The target was a STAS domain-containing protein from unclassified Candidatus Riflebacteria.

Target sequence: MSGNINYKFTDKVFIAEIAGYAELTLMEGLVEKFFEKLDEDFTDFVFNFARMTLINSSALGKLLEIISEGMGRDGVKILFCSIPATSKLGMASLGILDYVEEFASVEEALLRLKSA

Starting antibody Fv, with heavy (HC) and light (LC) chains each numbered sequentially: VH: QVQLLESGGKLVKPGGSLRLSCAASGFTINDYLMIWIRQAPGKGLEWISYILKNSNSSIYADSLMGRFTISRDNAKNSLYLQMNSLRTEDTAVYYCARPGPPKLMKGIRHRGMDHWGQGTLVTVSS VL: DIVMTQSPLSLPVTPGEPASISCRSSQSLVFYEGYSNLEWYLQKPGQSPQLLIYLVSFRFSGVPDRFSGSGSGTDFTLKISRVEAEDAGVYYCMQMLFAPITFGGGTKVEIK

Structure prediction before any mutation:
Amino acid sequence: MSGNINYKFTDKVFIAEIAGYAELTLMEGLVEKFFEKLDEDFTDFVFNFARMTLINSSALGKLLEIISEGMGRDGVKILFCSIPATSKLGMASLGILDYVEEFASVEEALLRLKSA
Amino acid sequence: QVQLLESGGKLVKPGGSLRLSCAASGFTINDYLMIWIRQAPGKGLEWISYILKNSNSSIYADSLMGRFTISRDNAKNSLYLQMNSLRTEDTAVYYCARPGPPKLMKGIRHRGMDHWGQGTLVTVSS
Amino acid sequence: DIVMTQSPLSLPVTPGEPASISCRSSQSLVFYEGYSNLEWYLQKPGQSPQLLIYLVSFRFSGVPDRFSGSGSGTDFTLKISRVEAEDAGVYYCMQMLFAPITFGGGTKVEIK
Repeated sequence: MSGNINYKFTDKVFIAEIAGYAELTLMEGLVEKFFEKLDEDFTDFVFNFARMTLINSSALGKLLEIISEGMGRDGVKILFCSIPATSKLGMASLGILDYVEEFASVEEALLRLKSA
Repeated sequence: QVQLLESGGKLVKPGGSLRLSCAASGFTINDYLMIWIRQAPGKGLEWISYILKNSNSSIYADSLMGRFTISRDNAKNSLYLQMNSLRTEDTAVYYCARPGPPKLMKGIRHRGMDHWGQGTLVTVSS
Repeated sequence: DIVMTQSPLSLPVTPGEPASISCRSSQSLVFYEGYSNLEWYLQKPGQSPQLLIYLVSFRFSGVPDRFSGSGSGTDFTLKISRVEAEDAGVYYCMQMLFAPITFGGGTKVEIK
């Protein structure tokens, strides 16, 4: 069971594609990268779950940590893309989905950022 | 006050169809995760389906084999369960339920299914 | 699927005596340090289920303080310090962090 994250940092837009099994170790890495770019004054954060196959409770907790920090920063936007339907329950149950905008694809999320 | 009221349960023959309704009052149904749960006579609670807020994702128990569809009508503030190809093992009391909204603090807290309807009985018998 | 296993299945209790109900999940429900997503419900005879406890140990509004929950990870306990007649019914643990939503098999508390 392995996962990875592919990052792209273009025009101060943070894009992370989460793939495979999202568990504590993988998501600790995501949190570290998120804080690093937050400190570099990035304000537009896109998390793409299109290739994520499974998420455990600890990983959900790390997403919650990201949301809590982003809410404390003026102008920060957090967009989630392509969340697998079976993974949405945990995010909804923890309130994560109340603080992000959801999109069917990363392309739609990027269009949303341009129109803002 | 928040209330949920199921209706539509009745006696149907195997292979038949039936639509259950859950009327919500005291809150806007589109703003909440909504859940159907059933309980066969003398048995425990079994989750059937849920629909996320804004009606953009719904999931079903695998045992339903695609025979049931959850939906909501925001103008009527109501949740529905369309049941097709009914079988005798679908005989149960059907409940709709609403979890409370999560509360964002230091660590968001979920507050469980704090409101349930009274249930509506579906009997599938030949 | 997360399997929720309760014990005992049946628990006859003399009024005024304590009761204890166990729930075990097949995977950890810890989502944050000190927090697990585990809920307890009571279904009184002829009624709909009602929420008693959420997040392992938080009593829902109106639930008497004789009810307490404890545990973490995969092992959870519901205790009633002094059982009253109105506590009769079937108790269920439940998780809704992972689809499918799953309940324990239930523990029937009967007043002797």

All structures and outcomes here come from computational prediction, not from measured binding.

The first candidate combined HC L52I, HC N56R and LC F31E. In the starting design, the initial incumbent, HC L52 lay against target K88, HC N56 grazed target K88 and E102, and LC F31 rested on target S57, L64 and L94. Together the swaps were expected to hurt greatly. No reliable complex emerged. A carboxylate beside two leucines may have been costly, although it was not tested separately.

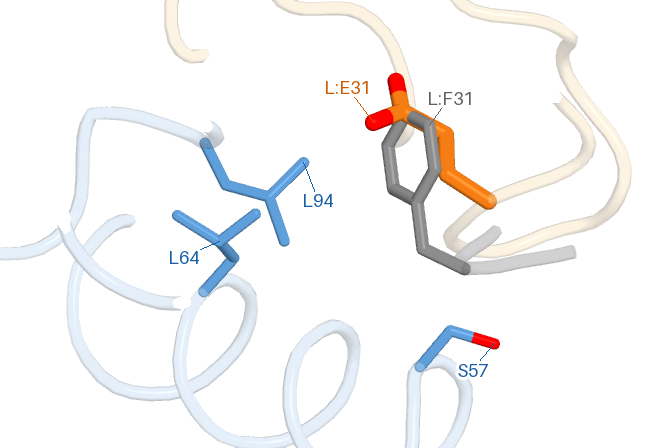
LC F31E near target S57, L64 and L94, with the old side chain gray, the new one orange and target residues blue. In every panel, a dashed line is a polar contact in that particular model; the text goes by what most predictions agree on, which may be fewer bonds.

Next came HC L104M, LC L97A and LC I101L. HC L104 touched target Y99, and LC I101 touched target L89. LC L97 sat against target S57, L60 and L94, with a main-chain hydrogen bond to target G90. This set was expected to hurt badly, and its placement was uncertain. Alanine may have left a hydrophobic gap, but the other swaps could also have contributed.

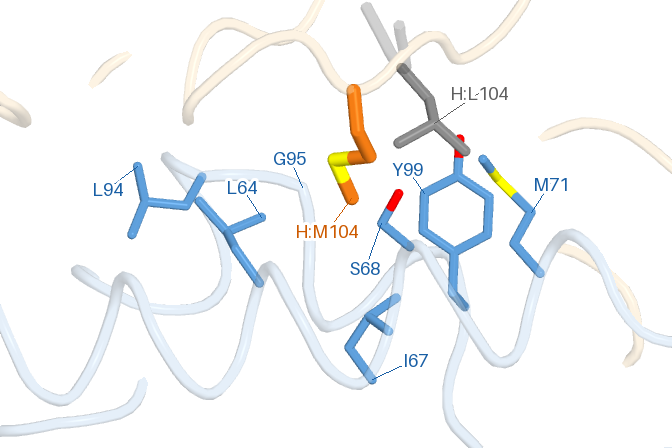
HC L104M with target residues including L64, G95 and Y99.

LC F31W alone enlarged the ring lying on target S57, L64 and L94. The swap was expected to hurt severely, and no dependable binding geometry was found. Since tryptophan is also aromatic, the site plausibly depended on phenylalanine's particular size and shape.

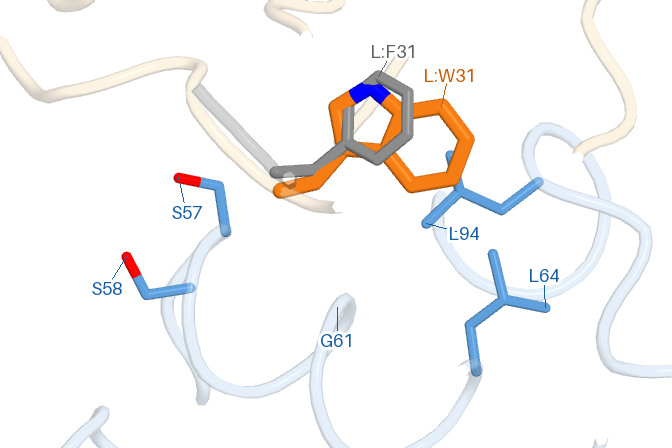
LC F31W with target S57, G61, L64 and L94.

HC L33K, HC Y50F and LC L97F followed. HC L33 skimmed target L89, HC Y50 pressed against it, and LC L97 met target S57, L60, G90 and L94. The changes were expected to hurt considerably, leaving no credible arrangement to inspect. Either a charge near target L89 or a rigid ring at LC 97 might have been responsible.

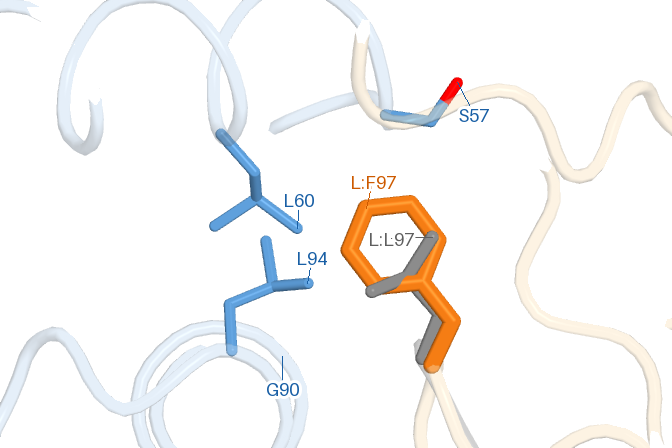
LC L97F, laid onto the earlier design's pose, with target S57, L60, G90 and L94.

Another candidate joined HC S57G and LC M96I to LC F31W. HC S57 brushed target A85 and K88, LC M96 contacted target L89 and hydrogen-bonded through its backbone to target S93, and LC F31 covered target S57, L64 and L94. Again the swaps were expected to hurt greatly, and the complex was poorly defined. The tryptophan, damaging by itself, could have sufficed.

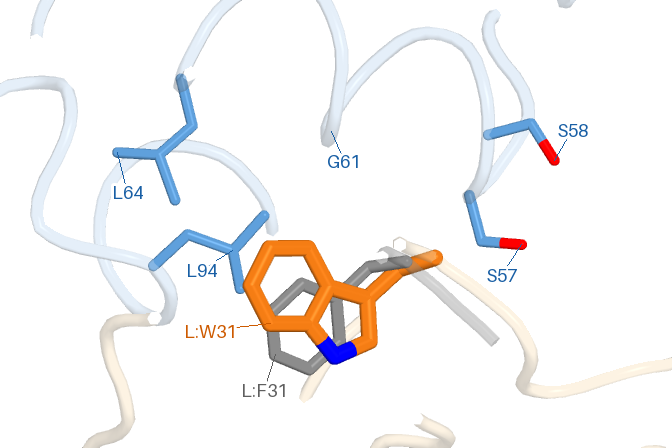
LC F31W with target S57, S58, L64 and L94.

HC H110I replaced a CDR-H3 histidine that only grazed target S93. This swap was expected to help, and the candidate became the incumbent. The isoleucine settled on target L94, and HC L104 gained contact with target G95, while LC L97 lost its contacts with target S57 and L60. A branched hydrocarbon probably suited the target leucine better than a polar imidazole had.

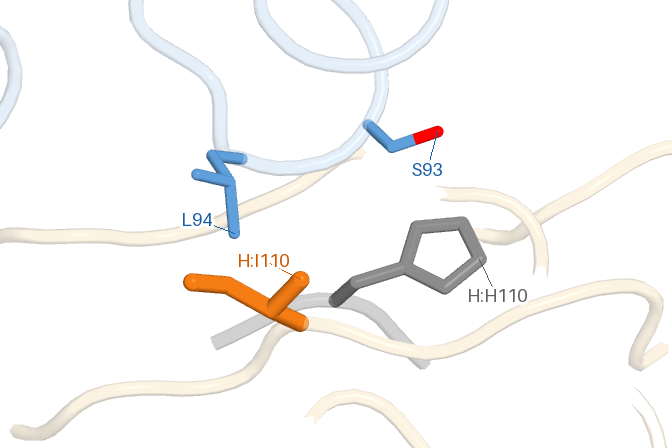
HC H110I with target S93 and L94.

On that background, HC L104R, LC L97Y and LC F98L were introduced. HC L104 lay along target L64, G95 and Y99, LC L97 retained target G90 and L94, and LC F98 leaned on target N56 and S57. The combination was expected to hurt heavily. With no trustworthy model, the cause stayed open, though two nonpolar contacts had received larger, more polar side chains.

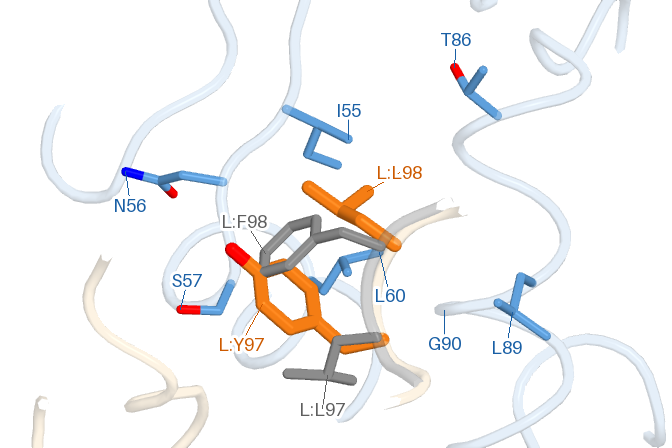
LC L97Y and F98L with target residues including N56, S57, L60 and G90.

HC I110A was then combined with LC L29F and L97N. HC I110 and LC L97 both touched target L94, the latter also bonding to target G90, whereas LC L29 scarcely reached target S57. These swaps were expected to hurt sharply, and the Fv could not be placed reliably. Stripping hydrophobic cover from target L94 was a plausible cause.

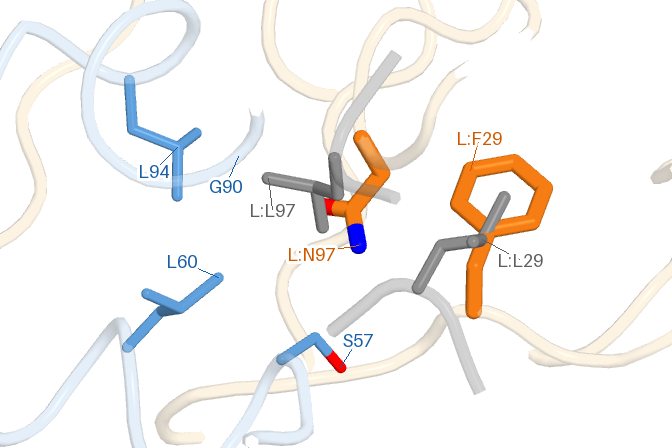
LC L97N and L29F with target S57, L60, G90 and L94.

HC L52W, HC I110A and LC F98H altered residues that contacted, respectively, target K88, target L94, and target N56 and S57. This candidate's swaps were also expected to hurt substantially. No convincing complex formed in the prediction. Alanine presumably gave up what isoleucine had gained at HC 110, but the two new rings could not be judged individually.

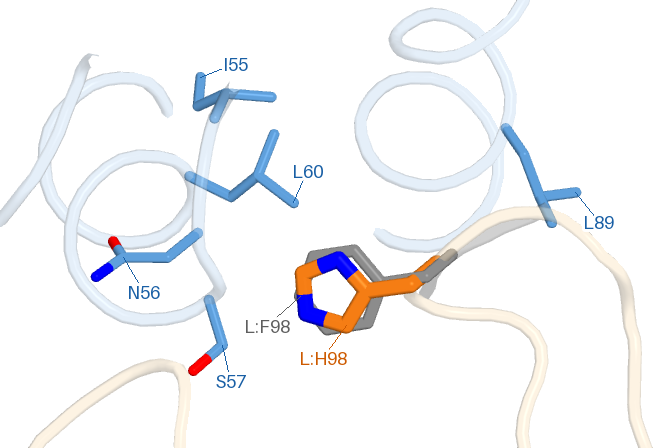
LC F98H with target residues including I55, N56 and S57.

The next set was HC L104F, LC F31H and LC M96V. HC L104 touched target L64, G95 and Y99, LC F31 touched target L64 and L94, and LC M96 touched target L89 and S93. It was expected to hurt a great deal, and the binding mode was unresolved. Histidine may have been too polar for the leucine surface that phenylalanine had covered.

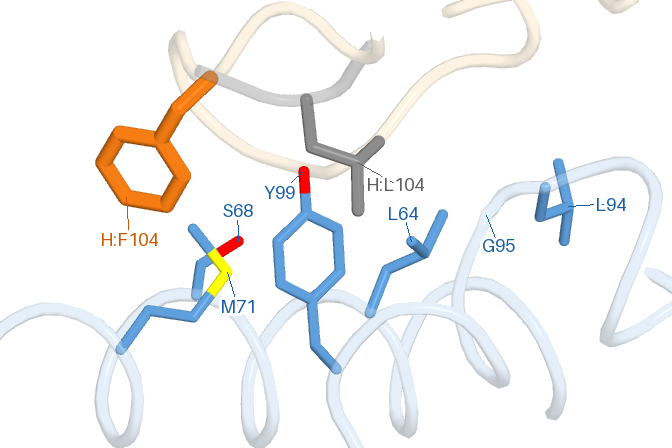
HC L104F with target residues including L64, M71, G95 and Y99.

HC L52G removed the CDR-H2 side chain resting on target K88. The swap was expected to hurt, though less drastically than the earlier setbacks. Glycine made no lasting target contact, and HC L104 lost target G95, while LC M96 gained packing on target S93. Lost contact with the lysine, or a more flexible loop, probably explained the decline.

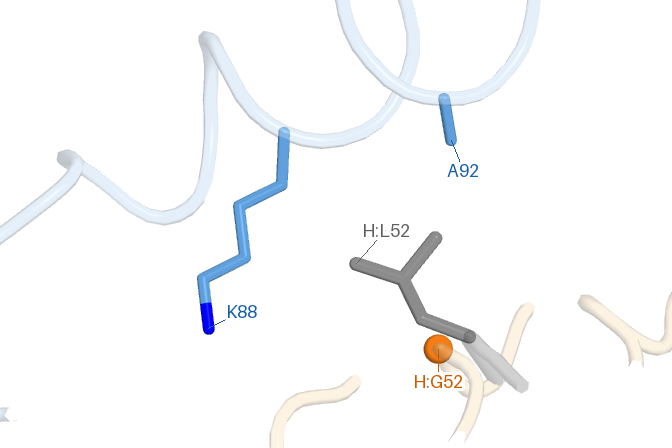
HC L52G with target K88 and A92.

HC S57T, LC S28P and LC L97W came next. HC S57 lightly touched target A85 and K88, the LC S28 backbone hydrogen-bonded to target S57, and LC L97 engaged target G90 and L94. The trio was expected to hurt markedly and gave no dependable structure. Proline, which constrains the backbone and lacks an amide hydrogen, may have disturbed CDR-L1, or tryptophan may have crowded the interface.

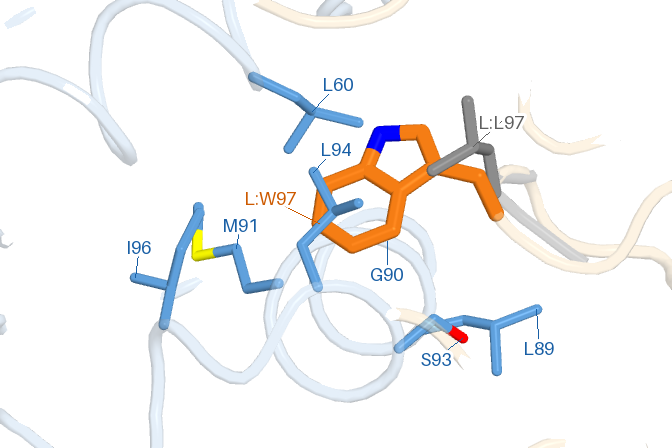
LC L97W, laid onto the earlier design's pose, with target residues including L60, G90 and L94.

A further candidate carried HC S57D, HC R111Y and LC V30E. HC S57 had only marginal contact with target A85 and K88, HC R111 had no persistent contact, and the LC V30 backbone bonded to target S57. The swaps were expected to help, and all were kept in the new incumbent. HC D57 formed a salt bridge with target K88, LC E30 preserved the backbone bond, and HC Y111 found no stable partner. HC M105 reached target L64 and LC F31 reached target G61, while HC L104 lost target G95. The new charge pair was an attractive explanation, but it was never isolated.

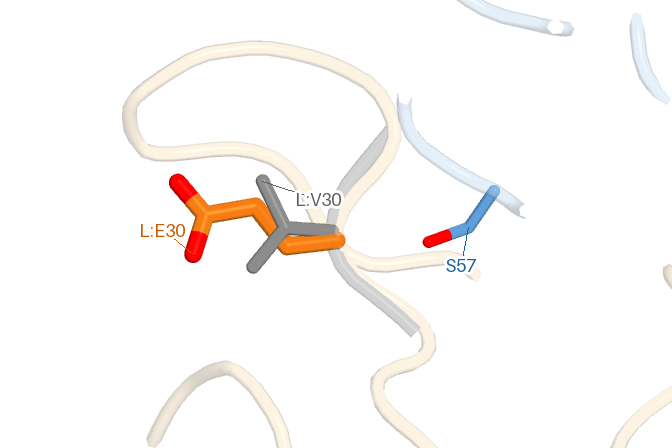
LC V30E with target S57.

HC L52Y, HC P102I and LC M96A were applied to that incumbent. HC L52 contacted target K88, HC P102 contacted target G95, and LC M96 touched target L89 while its backbone bonded to target S93. This combination was expected to help and was carried forward in turn. HC Y52 stayed on target K88 and added a hydrogen bond to the target L89 backbone. HC I102 made no consistent contact, and LC A96 kept only the backbone bond.

Contacts also shifted along CDR-H3. The HC K106 backbone bonded to target S68, and HC I108 gained target S68 and M71, while HC L104 left target Y99 and HC M105 left target L64. The tyrosine's extra bond or a reseating of the loop after proline removal could have accounted for the gain.

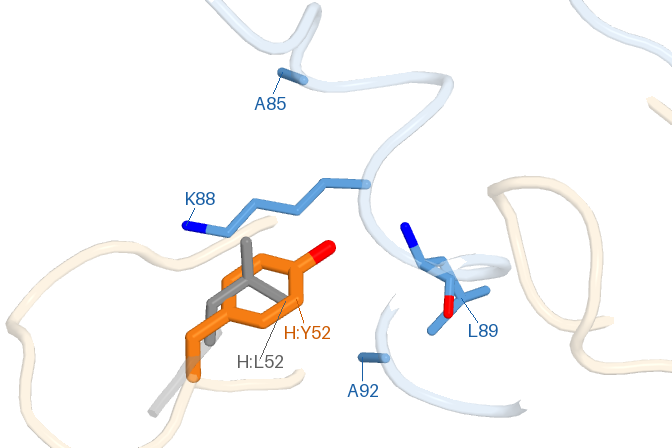
HC L52Y with target A85, K88, L89 and A92.

HC R109L replaced an arginine that formed a salt bridge with target D98. The swap was expected to make little difference, so the incumbent stood. Leucine merely brushed target L94, G95 and Y99. The bridge thus appeared dispensable, perhaps because HC K53 also paired with target D98.

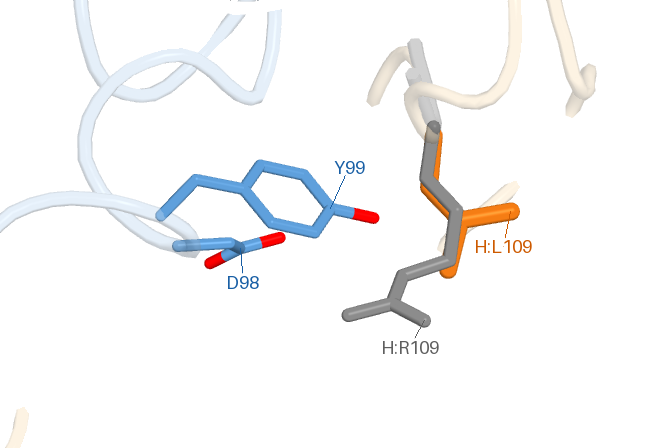
HC R109L with target D98 and Y99.

The best design overall carried HC L52Y, S57D, P102I, H110I and R111Y with LC V30E and M96A. It was predicted to be far better than the start, with a confidently modelled interface.

Final sequence: VH: QVQLLESGGKLVKPGGSLRLSCAASGFTINDYLMIWIRQAPGKGLEWISYIYKNSNDSIYADSLMGRFTISRDNAKNSLYLQMNSLRTEDTAVYYCARPGPIKLMKGIRIYGMDHWGQGTLVTVSS VL: DIVMTQSPLSLPVTPGEPASISCRSSQSLEFYEGYSNLEWYLQKPGQSPQLLIYLVSFRFSGVPDRFSGSGSGTDFTLKISRVEAEDAGVYYCMQALFAPITFGGGTKVEIK

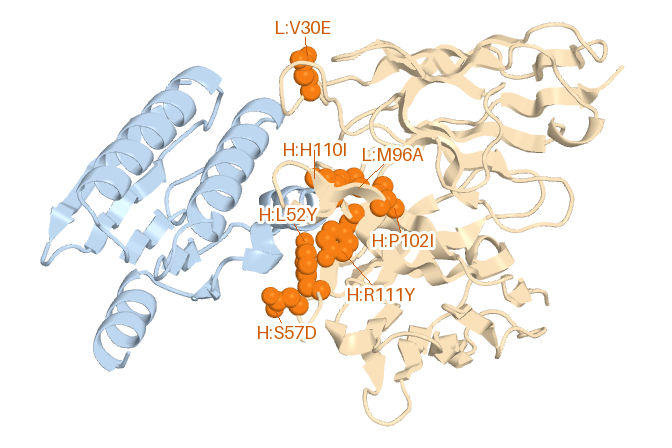
The final complex, with the target pale blue, the binder pale orange and side chains differing from the start as orange spheres.

The predictions favored closely fitted nonpolar side chains around target L64 and L94: phenylalanine at LC 31, leucine at LC 97 and isoleucine at HC 110. In the final model, HC I108 extended this cover across target L64, I67, S68, M71, G95 and Y99. HC Y50 and LC I101 covered target L89, and LC F98 lay on target N56 and S57.

Polar contacts complemented this packing. The favored design met target K88 with tyrosine at HC 52 and aspartate at HC 57. Target D98 paired with HC K53 and the replaceable HC R109. HC Y111, without a stable partner when introduced, ultimately lay on target S93, G95 and D98 and hydrogen-bonded to S93 and D98. Backbone bonds from LC 30 to target S57 and from LC 96 to target S93 survived changes of side chain.

The clearest things to avoid were tryptophan at LC 31 and glycine at HC 52, each expected to hurt alone. Polar residues at LC 31, alanine at HC 110 and every replacement tried for LC L97 also appeared only in strongly disfavored candidates, although always alongside other swaps.